# Mutating a minibinder against a PqqD family protein

The target is a PqqD family protein from an unclassified Rothia, possibly a single domain of it.

Target sequence: MLYSRHRASAFTLRSDVESTENFETDCLYIANLETSVISIIDGVGIAIWNLLEEPIEDIDLIAAVAQIFGETSEVVAEGTLTFLEHLQESGFVEIQ

Starting binder sequence: NEDEFFDELSKSIEEVSKIKNKKERKKGLFKLLDELVDRYFKFQKRTEKRLKELKKAGGESDEEIAKVEKYYEKAMARYVELLVELFELLKQ

The predicted pose of the binder on its target:
């Protein structure tokens, strides 16, 4: 399935704004301007959000997450898809 | 009171935005962003609990439910407006 960011999403990443090098404490603030939903994303979720900059197939997204974290696709697949489902339910991603 | 919070936050954003040192200014803006988001989640949780209690009480509460929902929608839109303002200021 092809996933993409919802067009009404606005976001900012703490590390882009603060000159912090501590990635482990980094967080992403996102908001859907149509639904007024705000969420905070950290950890692996930040990587997933960055990978959604352009539309991407779920299998390719899982492989990219696996590569970033030095795991197999089998290890990260369920967690990645569960997180995508949460983003879709909250209005931050779309399936095309 | 959400209106008082929004007024105070807007004033704080204006004051922090005038700080000339970029690192100090962005640190201040992010503190305000954290405050806004923390209050957003507390307000959301409190309102959802209130609505759940009113819906459990039955049909006599329909008028109060509508009033709470309307206030919630207006306040949530204001939260996002201020959040977006902070996002834009943080890009500078």
């Amino acid at each position: 399935m092809l996933y993409s960011r919802h067009r009404a999403s606005a976001f900012t990443l703490r590390s882009d704004v603060e000159s912090t090098e501590n990635f482990e404490t980094d967080c992403l603030y996102i908001a859907n301007l149509e639904t007024s939903v705000i969420s905070i994303i950290d950890g692996v979720g930040i990587a997933i959000w960055n990978l959604l900059e352009e539309p991407i197939e779920d299998i390719d997204l899982i492989a990219a997450v696996a590569q970033i974290f030095g795991e197999t696709s089998e290890v990260v697949a369920e967690g990645t898809l569960t997180f995508l489902e949460h983003l879709q339910e909250s209005g931050f991603v779309e399936i095309q | 009171n959400e209106d008082e919070f929004f007024d105070e936050l807007s004033k704080s954003i204006e004051e922090v935005s005038k700080i000339k040192n970029k690192k100090e200014r962005k640190k201040g803006l992010f503190k305000l962003l954290d405050e806004l988001v923390d209050r957003y989640f507390k307000f959301q949780k409190r309102t959802e609990k209130r609505l759940k209690e009113l819906k459990k009480a039955g049909g006599e509460s329909d008028e109060e439910i509508a009033k709470v929902e309307k206030y919630y929608e207006k306040a949530m839109a204001r939260y996002v407006e201020l959040l977006v303002e902070l996002f834009e200021l943080l890009k500078q």

Every structure and every effect on binding described here comes from computation, not experiment.

## Trial 1: F41V/L90R

Does the F41V/L90R variant bind the target less well than the starting design, our first incumbent?

Prediction: Yes, far less well. In the incumbent, binder F41 on helix 2 rests against target I38 and I40, while binder L90 on helix 3 meets target V17. The variant cannot be placed reliably and is dropped. Shrinking one hydrophobic side chain and putting a charge in place of another could each be costly.

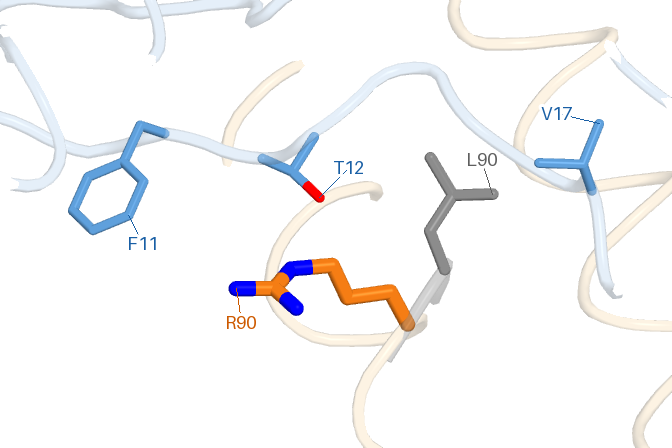
L90R, with the old side chain in gray, the new one in orange, and target F11, T12 and V17 in blue. Only one of the repeated predictions is pictured each time, with dashes for its possible hydrogen bonds; only those that persist from model to model count as bonds in the text.

## Trial 2: Y40L/A77V

Does Y40L/A77V help, hurt, or make no difference?

Prediction: It hurts badly, and the incumbent stays. Binder Y40 on helix 2 lies against target I38 and hydrogen-bonds to the backbone of S36 and I38. Binder A77 on helix 3 only grazes target S36. Leucine cannot make those bonds and valine adds bulk, but no dependable complex emerges to show which change matters.

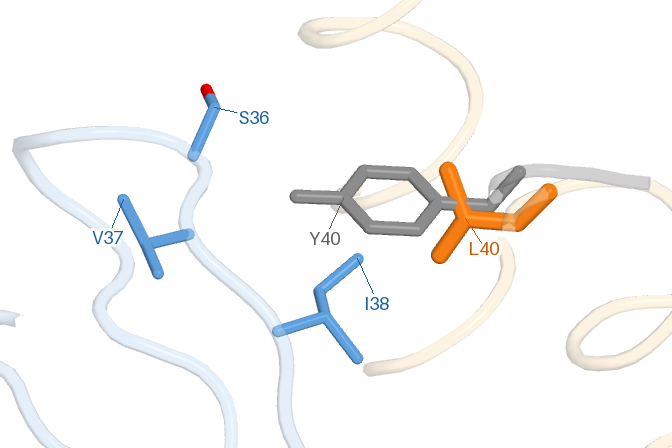
Y40L beside target S36, V37 and I38.

## Trial 3: F41W/L83R

Does F41W/L83R leave the target bound more firmly than the incumbent does?

Prediction: No, much less firmly. Binder F41 and L83 converge on target I38 from helices 2 and 3. The variant has no trustworthy placement and is discarded. Tryptophan may crowd this nonpolar patch, or arginine may bring a charge where water cannot easily reach it.

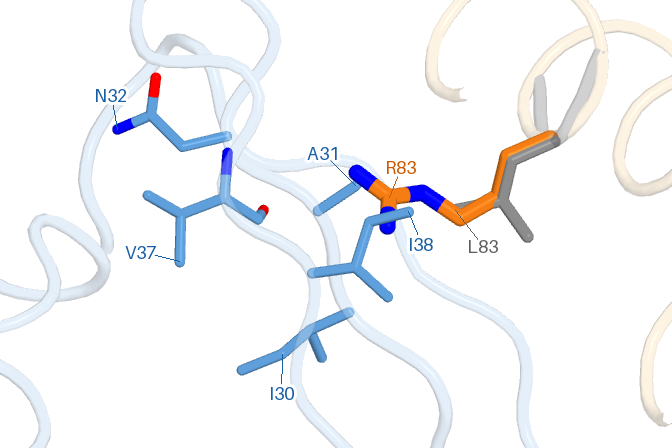
L83R laid onto the incumbent's pose, near target A31, N32 and I38.

## Trial 4: V84N

How does V84N affect the thermodynamic favorability of binding?

Prediction: It goes up, and V84N is carried forward. Binder V84 on helix 3 hardly reaches L33 in a target loop, whereas asparagine settles against it. The fuller contact may explain the gain. Since asparagine is polar and shows no hydrogen bond to the target, its shape may matter more than its chemistry.

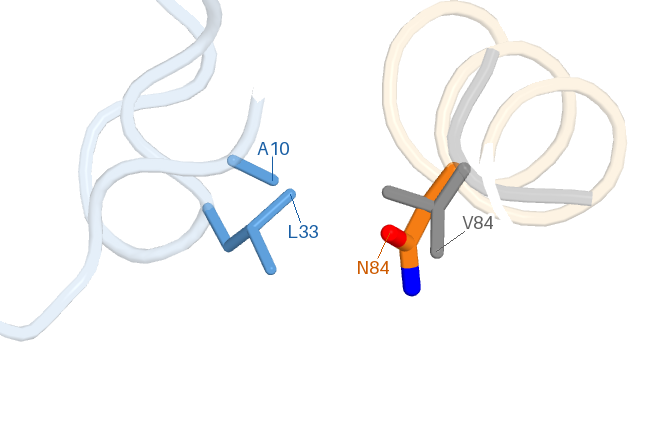
V84N beside target A10 and L33.

## Trial 5: V80S

Is binding lost with V80S?

Prediction: Yes, it declines sharply, so valine stays. Binder V80 on helix 3 nestles among target L33, S36 and I38. Serine trades that packing for a hydrogen bond to S36. Elsewhere, binder F87 gains target A31, and binder K26 loses target V17. The new bond apparently cannot repay the loss of nonpolar packing.

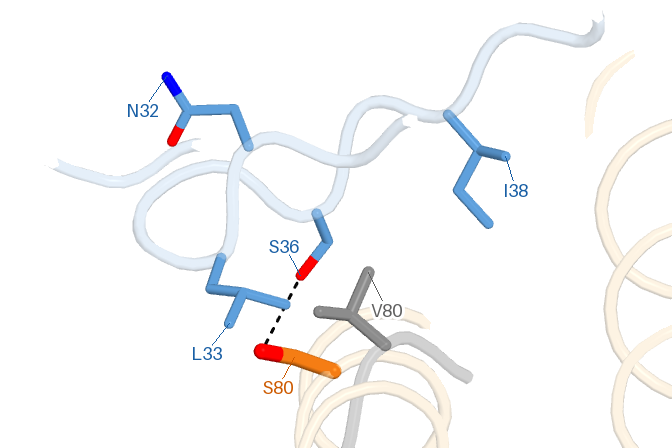
V80S among target L33, S36 and I38.

## Trial 6: Y40F

Does the Y40F variant bind the target less well than the incumbent?

Prediction: Yes, less well, and tyrosine is retained. The binder's ring still meets target I38, but without its hydroxyl it cannot bond to the backbone of S36 and I38. Binder V37 also loses target I38, while binder M76 gains target S36. This suggests that a ring here benefits from a hydroxyl that satisfies the strand's backbone.

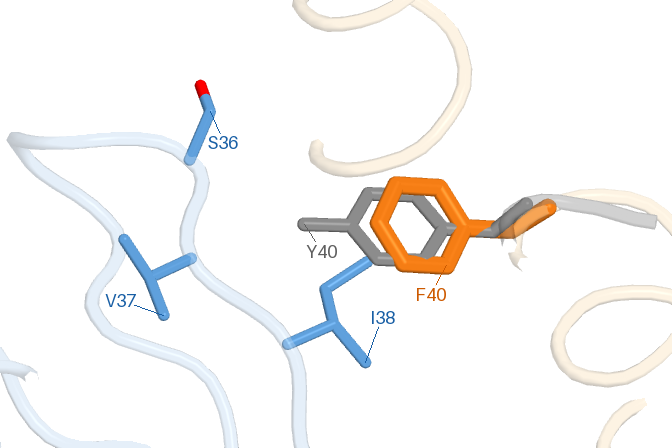
Y40F next to target S36, V37 and I38.

## Trial 7: L33S/V37W

How would you rate L33S/V37W: helpful, harmful, or neutral?

Prediction: Very harmful, so neither mutation is kept. On helix 2, binder L33 touches target Y29, and binder V37 fits against target Y29, I38 and I40. The variant's position on the target is uncertain. Serine may leave a gap, and tryptophan may overfill the space that valine occupies.

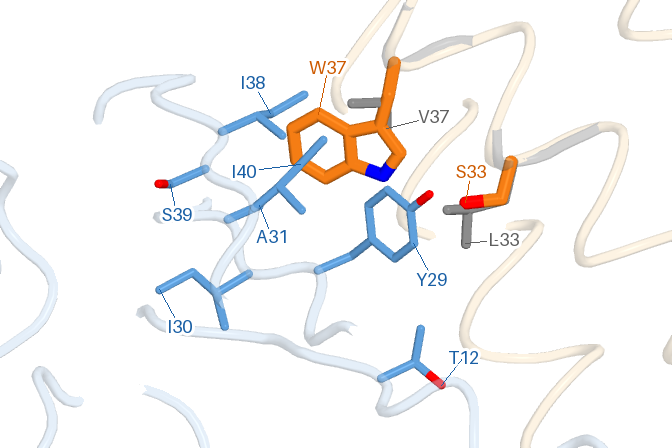
L33S/V37W laid onto the incumbent's pose, near target Y29, I38 and I40.

## Trial 8: L83I

Is the target held more firmly with L83I than by the incumbent?

Prediction: No, about as firmly, and the incumbent stands. Isoleucine at binder position 83 keeps leucine's contact with target I38, although binder V37 loses its own contact with that residue. The site seems to tolerate different branching when size and hydrophobicity are conserved.

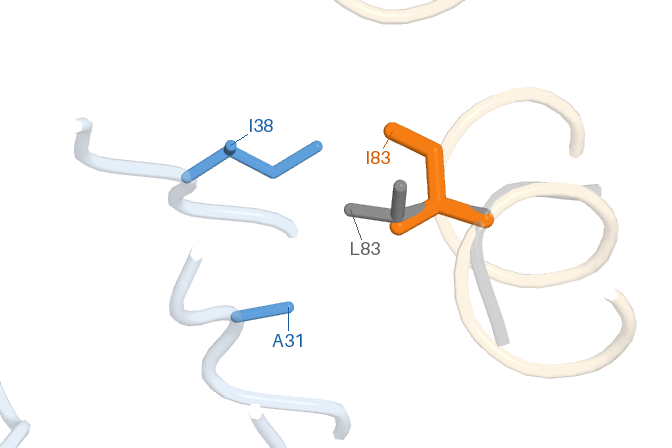
L83I beside target A31 and I38.

## Trial 9: K27N/V37F

What does K27N/V37F do to the favorability of binding?

Prediction: It goes down steeply, and the pair is rejected. Binder K27 on helix 2 has no lasting target contact, and asparagine only brushes target V17 and E18. Binder F37 keeps valine's partners, target Y29, I38 and I40. However, target I38 loses its backbone bond to binder Y40 and its packing with binder V80, and binder K26 leaves target V17. The larger ring may wedge the surfaces apart, though its effect is not isolated.

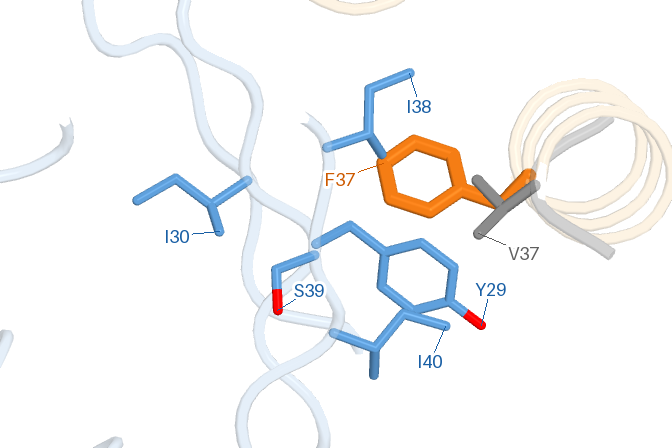
V37F with target Y29, I38 and I40.

## Trial 10: V80Y/F87A

Is binding lost with V80Y/F87A?

Prediction: Yes, it falls greatly, leaving the incumbent in place. Binder F87 on helix 3 spans target strand residues A10, F11, T12 and Y29, a surface alanine is too small to cover. Tyrosine at binder position 80 may also be too large to fit among target L33, S36 and I38. Without a reliable model of the complex, both explanations remain inferences.

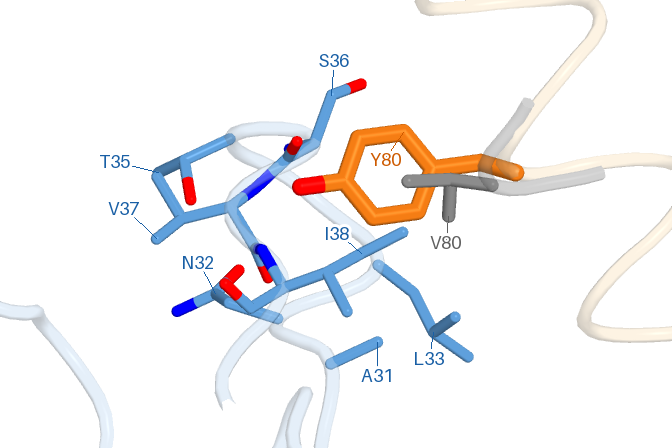
V80Y laid onto the incumbent's pose, near target L33, S36 and I38.

## Trial 11: K27R/F30M

Does the K27R/F30M variant bind the target less well than the incumbent?

Prediction: No, it binds better, and both mutations are carried forward. On helix 2, binder M30 keeps phenylalanine's contacts with target R14, V17 and Y29 and adds E18. Binder R27, like the lysine before it, makes no persistent target contact. Flexible methionine may follow this surface better than a rigid ring, but the gain belongs to the pair.

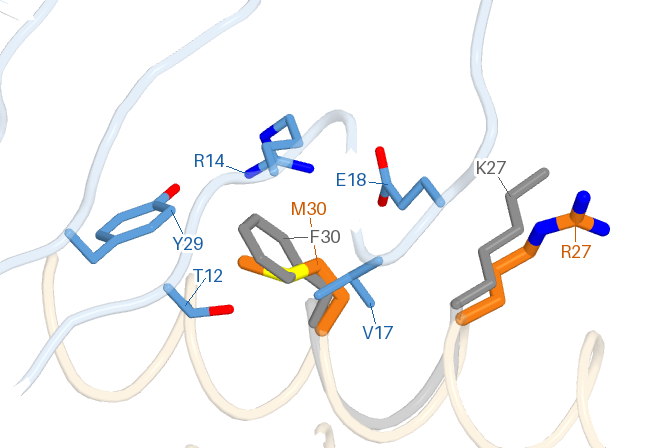
K27R/F30M with target R14, V17, E18 and Y29.

## Trial 12: Y40A/L90I

Is Y40A/L90I helpful, harmful, or neutral?

Prediction: Roughly neutral, so the incumbent is unchanged. Binder A40 loses tyrosine's backbone bonds and only skims target I38. Binder I90 leaves target V17 and just reaches T12. Binder M30 and V37 lose target V17 and I38, respectively, while binder F41 gains target S39 and binder M76 gains target I38. Repacking may compensate, but the contacts do not really explain why this pair is tolerated when Y40F is not.

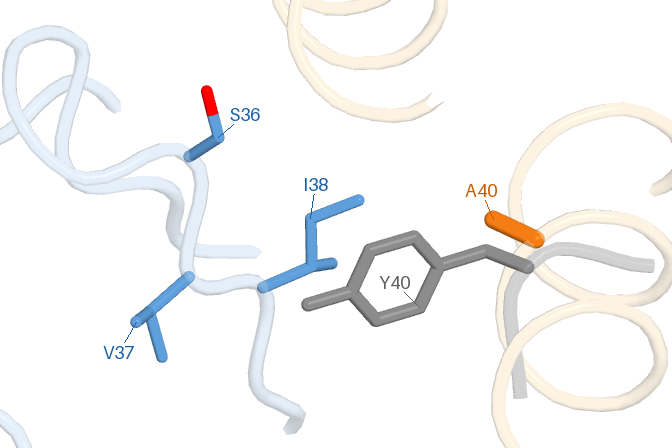
Y40A beside target S36, V37 and I38.

## Trial 13: F87L

Does F87L give a firmer hold on the target than the incumbent has?

Prediction: No, a weaker one, and phenylalanine stays. Leucine at binder position 87 still covers target A10, F11 and T12 but no longer reaches Y29. Hydrophobicity alone seems insufficient here, and the ring's breadth or aromatic character probably contributes.

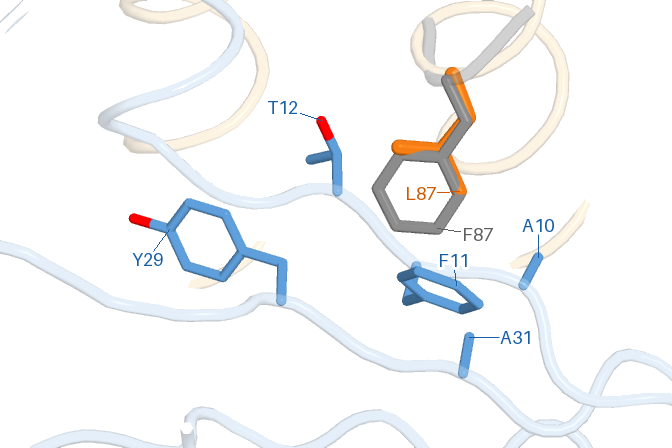
F87L with target A10, F11, T12 and Y29.

## Trial 14: L33F/L83I

How does the favorability of binding respond to L33F/L83I?

Prediction: It drops a long way, and the variant is set aside. Binder L33 and L83 lie against target Y29 and I38, respectively, but their replacements yield no credible bound arrangement. Because L83I alone is neutral in an earlier incumbent, suspicion falls on the bulk of F33, or on the combination.

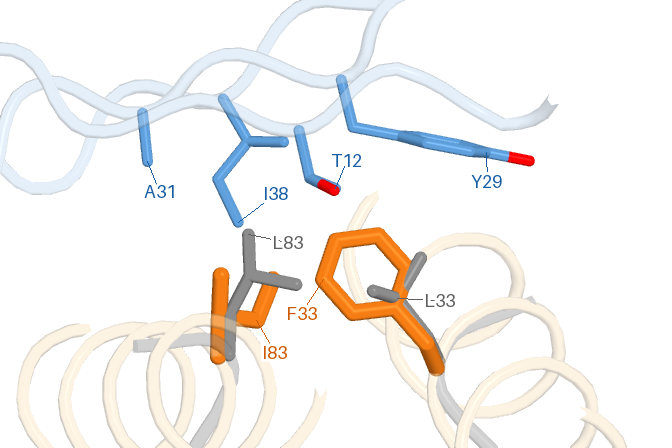
L33F/L83I with target T12, Y29, A31 and I38.

## Trial 15: V80L/F87M

Is binding lost with V80L/F87M?

Prediction: Yes, it declines, and neither mutation is adopted. Binder L80 keeps target L33 and S36 but loses I38, which also parts from binder V37. Binder M87 retains all of phenylalanine's partners, and binder M30 and L33 gain target T12. Poorer packing around target I38, or the loss of the binder's flat ring, could account for the decline.

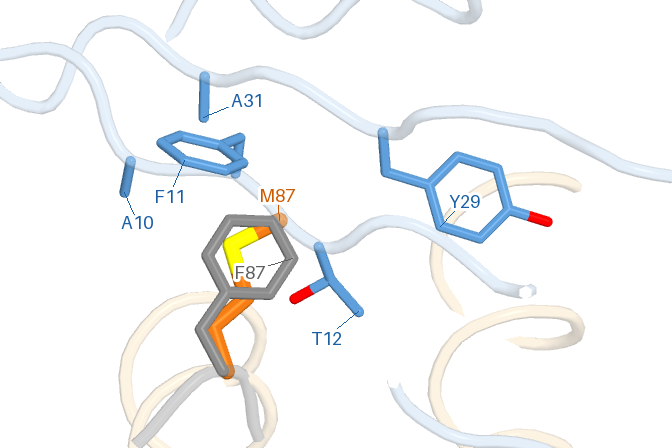
F87M against target A10, F11, T12 and Y29.

## Trial 16: K26V/N84F

Does the K26V/N84F variant bind the target less well than the incumbent?

Prediction: No, it binds better and becomes the incumbent. On helix 2, binder V26 keeps lysine's contact with target V17, now pairing two nonpolar side chains. Where binder N84 meets only target L33, phenylalanine covers A10, A31, N32 and L33. That wider coverage is a plausible source of the gain, although neither mutation is tested alone.

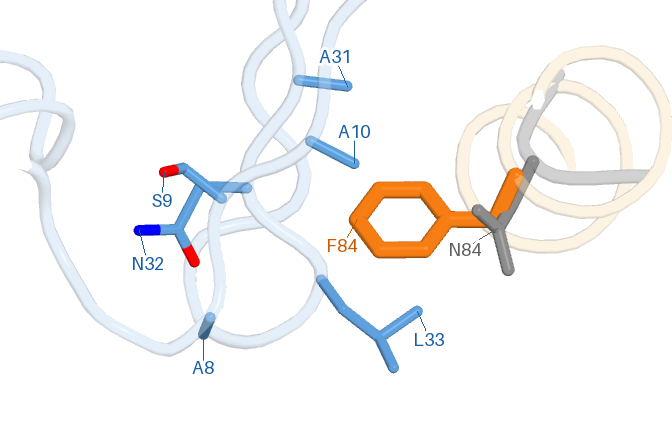
N84F with target A10, A31, N32 and L33.

## The design with K26V/K27R/F30M/V84F

The best design overall combines the mutations from trials 4, 11 and 16, with phenylalanine superseding asparagine at position 84. Its interface is modelled with confidence, and it is predicted to bind far better than the starting design.

Final binder sequence: NEDEFFDELSKSIEEVSKIKNKKERVRGLMKLLDELVDRYFKFQKRTEKRLKELKKAGGESDEEIAKVEKYYEKAMARYVELLFELFELLKQ

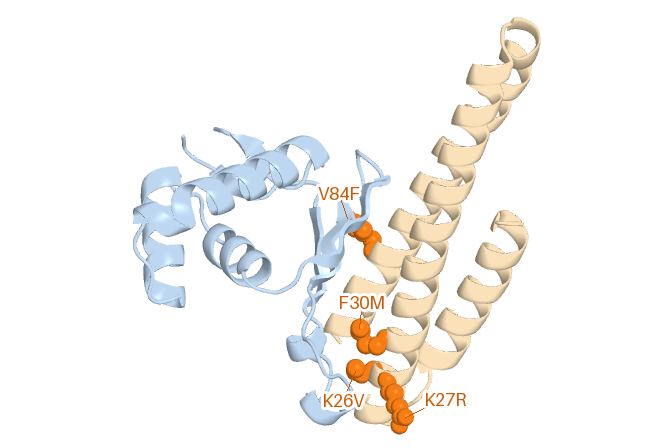
The whole final complex, with the target in pale blue, the binder in pale orange, and side chains that differ from the start as orange spheres.

## What this target wants from a binder

The predictions favor a closely fitted hydrophobic face over target Y29, I38 and I40. On the binder, this means compact valines at 37 and 80, leucine at 33, and leucine or isoleucine at 83. Binder F41 also covers this patch, though its replacements are tested only in pairs. Phenylalanine is preferred at binder position 87, where it links target A10, F11 and T12 with Y29.

Around that core, the favored design has a broad ring at binder position 84 reaching target A10 and A31 through L33, with binder V26, M30 and L90 against target V17. Binder D34, never varied, supplies a salt bridge to target R14 and a hydrogen bond to Y29. At binder position 40, tyrosine is favored over phenylalanine, yet Y40A/L90I suggests that its backbone bonds are not indispensable.

The predictions argue against serine at binder position 80 and against shrinking F87. Less certainly, since the evidence comes from paired mutations, they also disfavor arginine at 83 or 90, serine at 33, and bulky aromatic side chains at 33, 37 or 80.